# Mutating a minibinder against a Flavobacterium DinB family protein

The starting design is a 65-residue minibinder whose three helices sit against a DinB family protein from Flavobacterium.

Target sequence: MIHFYAYQIEEIIKETKKSHLININWDYSFKSSADKWSKSEVMGHLIDSAINNLRRFTESQFSEKPYLVTAYNQDELVRVNKYQKKKFEDLLKLWCQLNKQIAFILKDVSEEQLKTKINLYDLSICDLEFLIEDYITHMRHHLKQIFEE

Starting binder: MTPEERRERRERRAAREYVRRRFGDRGYSEDELDRAAEFVYEALRDSPAGRTVDEAVREPLWKLF

Structure prediction before any mutation:
């Protein structure tokens, strides 16, 4: 039940490490065009997602309600962090550690905390559980983009 | 009823069903659910044809994730 989200993230980490090992010889820095992210840049975006959502999942537990969620500039963060210039292995390690911390804190989130109201643009009726579910869904989407496209 | 009126009625029903499914047991008031259904309807109305309600709602939200 409540440990279900932490378990899913832990399984995703394991699956991702295996997928990288199976595909160790891929060129993760390949760009099909200048305006499309490479596989390394997609992993970098997942690092940014993990950073921002770790902040949201922790701060929402002690902030005023409803907790305000704001967008971050995905393209600029990928550019400024220079993920295109980094080894995929190093990006994978950082992504893994961030998600291990997320899984760790999610193990202790109570059913009451999952109902914490979140202000998400004009959709004022989402809660922390909705945010966690969509974080995992978004992560799976981009991992498929890396390993299955 | 015009074709446009039939489409609007169908889409508003789909939006209400989506909101009830995702949020119906989380303690929100009927007014809160009605506002959320309006948001979902607008997302669906403004989507390319053939999108599911989930796809129409998800795309704007994934700018946050």
């Amino acid at each position: 039940m409540i440990h279900f989200y932490a378990y899913q993230i832990e399984e995703i980490i394991k699956e991702t490490k295996k997928s990288h090992l199976i595909n160790i010889n891929w060129d993760y820095s390949f760009k099909s065009s200048a305006d499309k992210w490479s596989k390394s840049e997609v992993m970098g975006h997942l690092i940014d997602s993990a950073i921002n959502n770790l902040r949201r999942f922790t701060e929402s537990q002690f902030s005023e309600k409803p907790y305000l969620v704001t967008a971050y500039n995905q393209d600029e963060l990928v550019r400024v962090n220079k993920y295109q210039k980094k080894k995929f292995e190093d990006l994978l390690k950082l992504w893994c550690q961030l998600n291990k911390q997320i899984a760790f804190i999610l193990k202790d989130v109570s059913e009451e905390q999952l109902k914490t109201k979140i202000n998400l643009y004009d959709l004022s009726i989402c809660d922390l559980e909705f945010l966690i579910e969509d974080y995992i869904t978004h992560m799976r989407h981009h991992l498929k983009q890396i390993f299955e496209e | 009823m015009t074709p446009e009126e039939r489409r609007e009625r169908r889409e508003r029903r789909a939006a209400r069903e989506y909101v009830r499914r995702r949020f119906g047991d989380r303690g929100y008031s009927e007014d809160e659910l009605d506002r959320a259904a309006e948001f979902v309807y607008e997302a669906l109305r403004d989507s390319p044809a053939g999108r599911t309600v989930d796809e129409a709602v998800r795309e704007p939200l994934w700018k946050l994730f």

The binder's first two helices and their connecting loop lie along the target's strands, near Lys117 and Ile125. Its third helix and tail reach the target's helices, around Phe130 and His138. All structures and binding outcomes here come from computation, not experiment.

Each mutant is compared with the parent, the best design so far. Mutated residues always belong to the binder.

## Ala36Val

Ala36, in the second helix, rests against target Ile125. Should we expect Ala36Val to boost binding?

No, expect essentially no change. Valine touches the same isoleucine, while binder Phe23 loses contact with it, so the extra bulk may merely trade one contact for another. The parent stays.

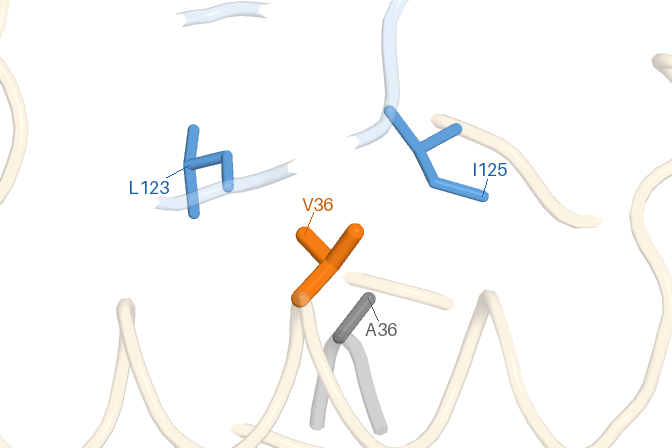
Ala36Val beside target Leu123 and Ile125, with the old side chain gray, the new one orange and target residues blue. Here and below, any dashes link polar atoms that lie close in one sampled model; a bond that most other predictions lack is treated as absent in the text.

## Lys63Leu

Lys63, in the third helix, hydrogen-bonds through its backbone to target Gln74. Does binding go down after Lys63Leu?

No, it is predicted to stay level, and the mutation is set aside. Leucine keeps the backbone bond, suggesting that lysine's charge adds little. Elsewhere, binder Glu32 stops resting on target Ile125.

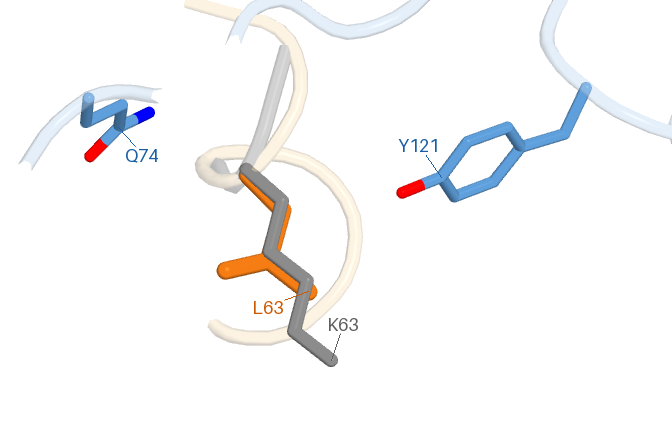
Lys63Leu with target Gln74 and Tyr121.

## Glu32His

Glu32, in the second helix, forms a salt bridge with target Lys117 and leans on Ile125. Where does Glu32His belong: stronger binder, weaker binder or no change?

It is a predicted weaker binder, with no reliable placement on the target, and is dropped. Histidine lacks the negative charge that pairs with lysine, which may explain the loss.

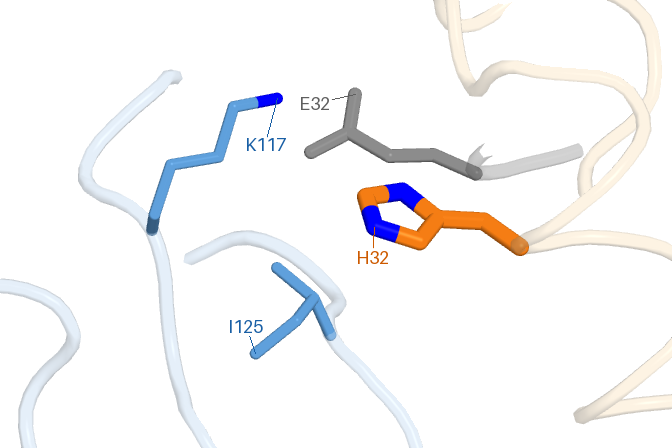
Glu32His with target Lys117 and Ile125.

## Lys63Arg

Arginine keeps the positive charge of Lys63, whose backbone bonds to target Gln74. Is Lys63Arg likely to make the binder stickier?

No, binding is likely unchanged, so lysine stays. The backbone bond persists, and the new side chain, like leucine, finds no partner of its own.

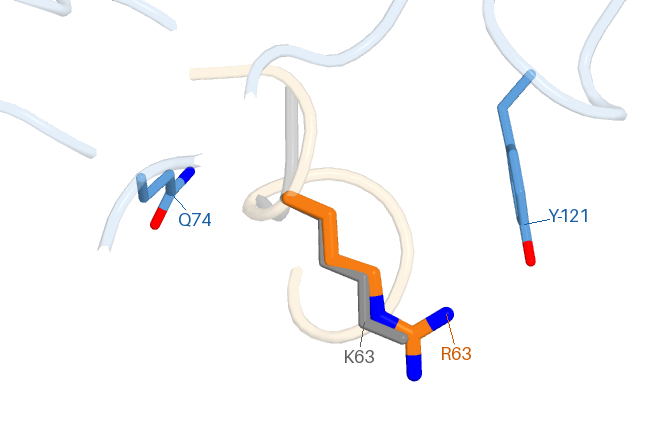
Lys63Arg with target Gln74 and Tyr121.

## Leu61Asn

Leu61, in the third helix, nestles against target Leu120 and Phe130. For binding, is Leu61Asn an upgrade or a downgrade?

It is a predicted downgrade and is not kept. No convincing complex emerges. Asparagine is near leucine in size, but its amide needs hydrogen-bond partners that these greasy neighbors probably cannot supply.

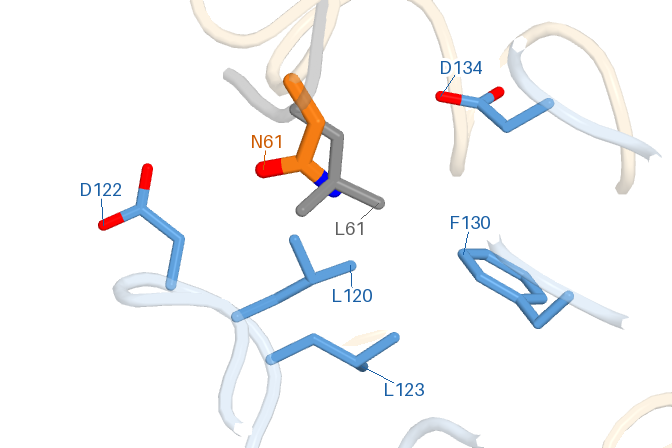
Leu61Asn with target Leu120, Leu123 and Phe130.

## Leu61Glu + Phe65Trp

Leu61 contacts target Leu120 and Phe130. The binder's last residue, Phe65, sits against target Leu131, Asp134 and His138, with backbone bonds to Ser49 and Tyr72. Should we expect Leu61Glu + Phe65Trp to boost binding?

No, expect a decline. The binder's position becomes uncertain, and the parent stands. Glutamate may bring charge into a hydrophobic patch, and tryptophan may crowd its site, but their effects cannot be separated.

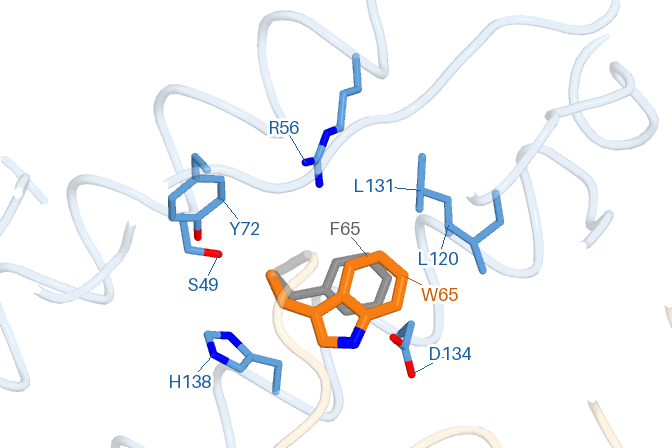
Phe65Trp with target Leu131, Asp134 and His138.

## Lys63Pro

Proline replaces Lys63, whose link to the target is the backbone bond to Gln74. Does binding drop after Lys63Pro?

No, predicted binding goes up instead, and this mutant becomes the parent. The Gln74 bond survives. Binder Val57 now touches target Phe130, and binder Arg58 bonds to that residue's backbone. Binder Arg26 shifts its packing from target Asp127 to Lys115, while Glu32 eases off target Ile125.

Since leucine and arginine change little here, the gain plausibly comes from proline's ring restricting the backbone and holding the tail in a useful shape.

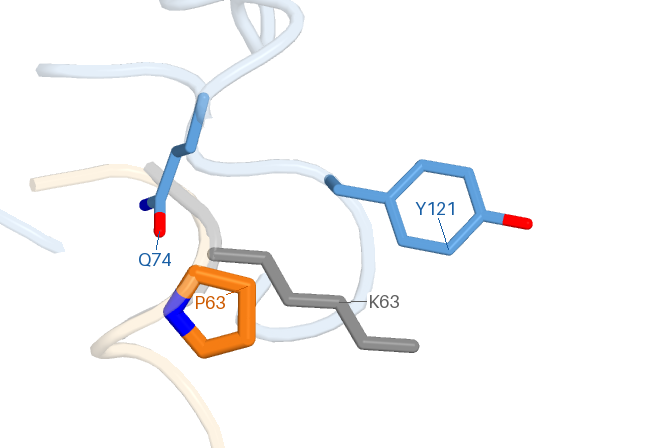
Lys63Pro with target Gln74 and Tyr121.

## Leu61Ile

In the Pro63 parent, Leu61 still lies against target Leu120 and Phe130. Which bin takes Leu61Ile: stronger, weaker or unchanged?

It goes in the weaker bin, by prediction, so leucine stays. Isoleucine keeps target Phe130 but loses Leu120, and binder Phe23 loses target Cys126. Isoleucine branches closer to the backbone, which probably stops it from spanning the same patch. Being hydrophobic appears insufficient without the matching shape.

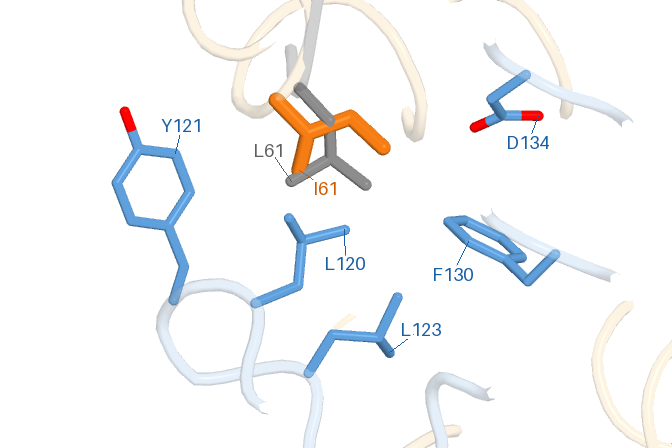
Leu61Ile with target Leu120, Leu123 and Phe130.

## Leu64Pro

Leu64, at the end of the third helix, touches target Ala71 and Leu120 and makes a backbone bond to Arg56. Is Leu64Pro likely to make the binder stickier?

No, it is likely far less sticky and is discarded. The model cannot place it with confidence. Proline gives up leucine's reach and may bend the backbone away from target Arg56. What suits one position need not suit the next.

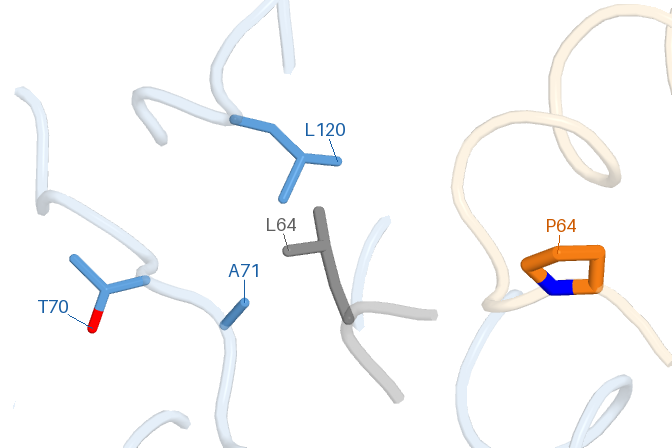
Leu64Pro laid onto the parent's pose, with target Thr70, Ala71 and Leu120.

## Glu32Tyr + Leu64Trp

In this parent, Glu32 only grazes target Ile125, while Leu64 contacts target Ala71, Leu120 and Arg56. Is Glu32Tyr + Leu64Trp an upgrade or a downgrade?

It is a large predicted downgrade, with no dependable binding arrangement, and neither mutation is kept. Tryptophan may be too bulky for leucine's space, and tyrosine removes a negative charge near target Lys117. Either or both could be responsible.

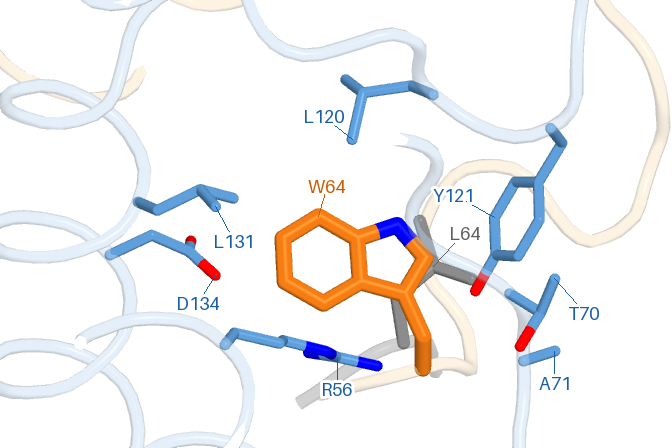
Leu64Trp with target Arg56, Ala71 and Leu120.

## Phe23Met

Phe23, in the first helix, lies across target Ile125, Cys126, Asp127 and Phe130. Should we expect a boost from Phe23Met?

No, expect a steep decline. The complex is no longer clearly defined, and the parent stays. Methionine is hydrophobic, but its thin, flexible chain probably cannot cover this surface as a flat ring does.

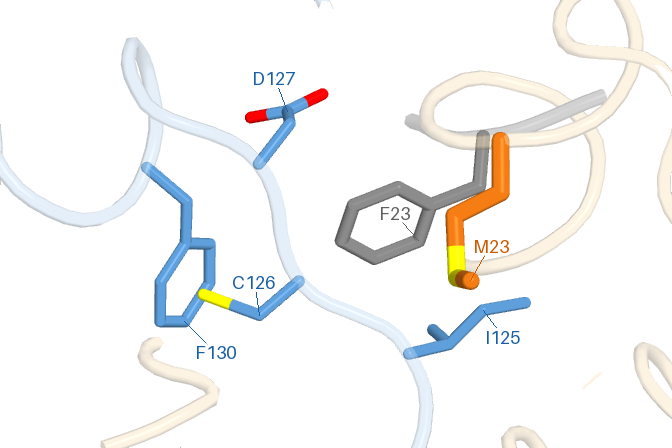
Phe23Met laid onto the parent's pose, with target Ile125, Cys126, Asp127 and Phe130.

## Phe23Leu

This mutant puts a branched side chain in place of Phe23, which spans target Ile125 to Asp127 and meets Phe130. Does binding go down after Phe23Leu?

Yes, it is predicted to fall sharply, again without a trustworthy pose, so phenylalanine remains. Together, leucine and methionine suggest that this site needs the ring's breadth, and perhaps its aromatic contact with target Phe130.

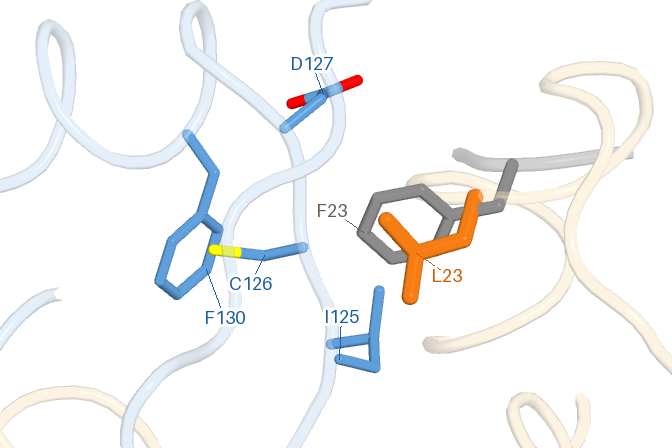
Phe23Leu with target Ile125, Cys126, Asp127 and Phe130.

## Tyr28Phe

Tyr28, in the loop after the first helix, rests on target Lys117 and Ile125 and hydrogen-bonds to the backbone of Cys126. How would you sort Tyr28Phe: stronger, weaker or unchanged?

It is a predicted stronger binder and becomes the parent, with Pro63 retained. The hydrogen bond goes, but the ring keeps its neighbors and now packs against target Cys126. Binder Glu32 regains its salt bridge to target Lys117 and its contact with Ile125, which binder Phe23 and Ala36 lose.

Removing the hydroxyl may let the ring settle more snugly. A hydrogen bond does not always repay the cost of taking a polar group out of water.

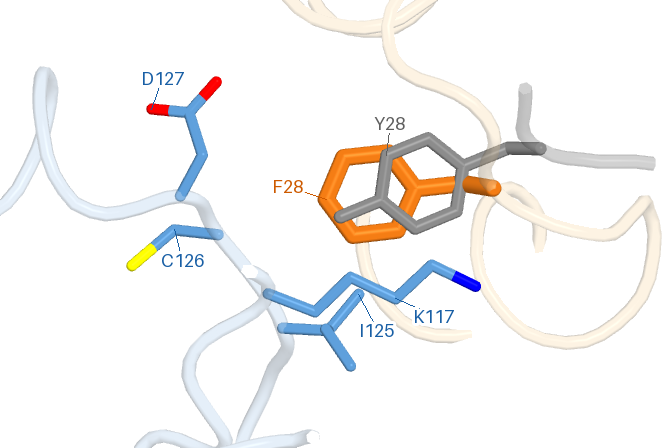
Tyr28Phe with target Lys117, Ile125, Cys126 and Asp127.

## Arg26Ser + Arg58Gln

Arg26, in the same loop, touches target Lys115 and forms salt bridges with Asp127 and Glu129. Arg58, in the third helix, lies against target Phe130 and Asp134, bonds to the Phe130 backbone, and pairs with the charges of Glu133 and Asp134. Is Arg26Ser + Arg58Gln likely to make the binder stickier?

Yes, it is likely stickier, and both mutations join Pro63 and Phe28 in the new parent. Ser26 keeps target Lys115 and hydrogen-bonds to Asp127. Gln58 still lies against target Phe130 and Asp134 and now bonds to Thr137. Binder Asp25 reaches target Lys115, Arg35 bonds to the backbone of target Tyr121, and Phe23 recovers target Ile125.

Shorter, neutral side chains may allow a fit that outweighs the lost salt bridges. Neither mutation is tested alone, so the credit belongs to the pair.

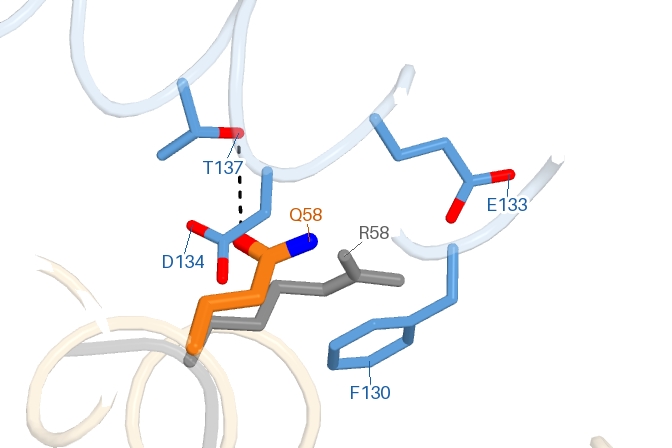
Arg58Gln with target Phe130, Glu133, Asp134 and Thr137.

## Leu61Ile with Ser26, Phe28 and Gln58

Leu61 now touches target Leu123 as well as Leu120 and Phe130. In this setting, is Leu61Ile an upgrade or a downgrade?

It is a large predicted downgrade, and the parent stands. Isoleucine keeps target Phe130 and meets Asp134, but loses both target leucines. Binder Gln58 also loses its hold on target Phe130 and Thr137. The shape mismatch may cost more now that leucine has more contacts to lose.

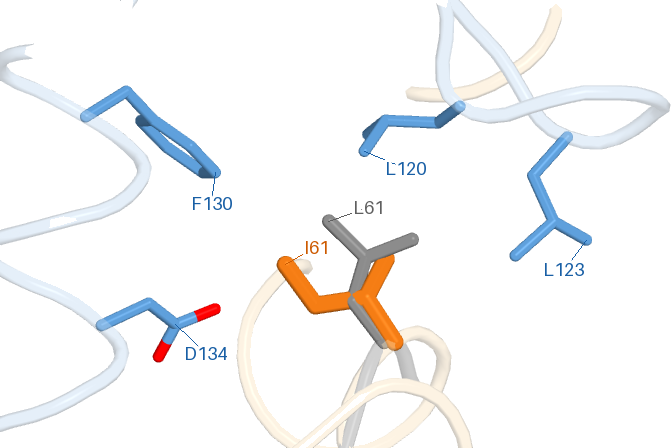
Leu61Ile with target Leu120, Leu123, Phe130 and Asp134.

## Asp46Ala + Phe65Asp

Asp46, in the second helix, has no lasting contact with the target. Phe65 sits among target Asn53, Leu131, Asp134, Tyr135 and His138, with backbone bonds to Ser49 and Tyr72. Should we expect Asp46Ala + Phe65Asp to boost binding?

No, expect a severe decline. No credible pose is found, and the pair is dropped. Phe65Asp is the likelier cause because it alters the interface directly, though this mutant alone cannot establish that.

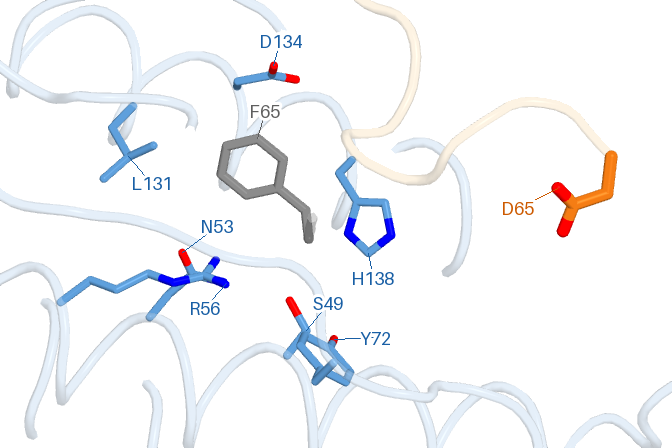
Phe65Asp laid onto the parent's pose, with target Asn53, Leu131, Asp134 and His138.

## Phe65Asp

Here Asp46 stays, and aspartate replaces only the Phe65 ring, which nests by target Leu131, Tyr135 and His138. Does binding go down after Phe65Asp?

Yes, predicted binding plunges, the placement is again unresolved, and the parent stays. This mutation is therefore enough to produce a large loss without Asp46Ala. Aspartate probably leaves the ring's space unfilled while bringing a negative charge close to target Asp134.

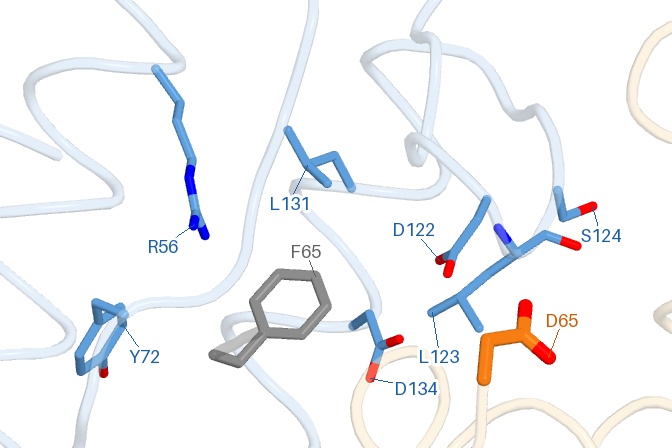
Phe65Asp laid onto the parent's pose, with target Arg56, Tyr72, Leu131 and Asp134.

## The resulting design

The best design carries Arg26Ser + Tyr28Phe + Arg58Gln + Lys63Pro. It is predicted to bind far better than the start, with a confidently modelled interface.

Final binder: MTPEERRERRERRAAREYVRRRFGDSGFSEDELDRAAEFVYEALRDSPAGRTVDEAVQEPLWPLF

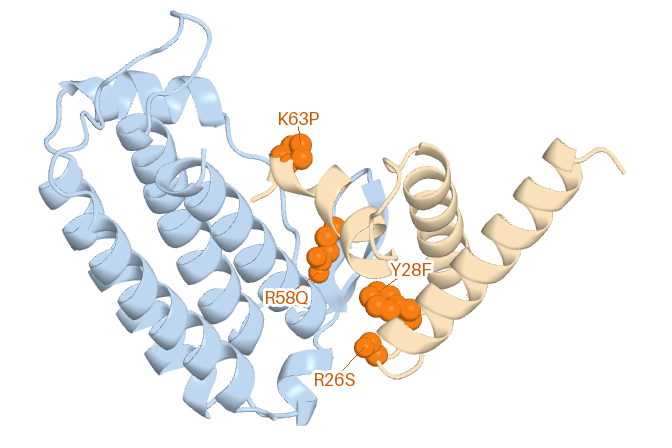
The final complex, with the target pale blue, the binder pale orange and side chains that differ from the start as orange spheres.

## What this target wants

The predictions favor closely fitted hydrophobic side chains: binder Phe23 across target Ile125 and Phe130, Phe28 by target Lys117 and Cys126, and Leu61 against target Leu120, Leu123 and Phe130. In the tail, they favor Leu64 by target Ala71 and Phe65 by target Leu131 and His138. Binder Trp62 lies against target Thr137, His138 and His141, but is never mutated.

Backbone bonds from the tail to target Ser49, Arg56, Tyr72 and Gln74 appear to anchor it, and proline is the preferred residue tested at binder position 63. Among the binder's polar residues, the predictions favor Glu32 opposite target Lys117, and Ser26 together with Gln58 over the original arginines. Valine at 36 brings no predicted gain.

They argue against methionine or leucine at binder position 23, histidine at 32, asparagine or isoleucine at 61, proline at 64 and aspartate at 65. Glutamate at 61, tyrosine at 32 and tryptophan at 64 or 65 are also suspect, though each is tested only in a pair.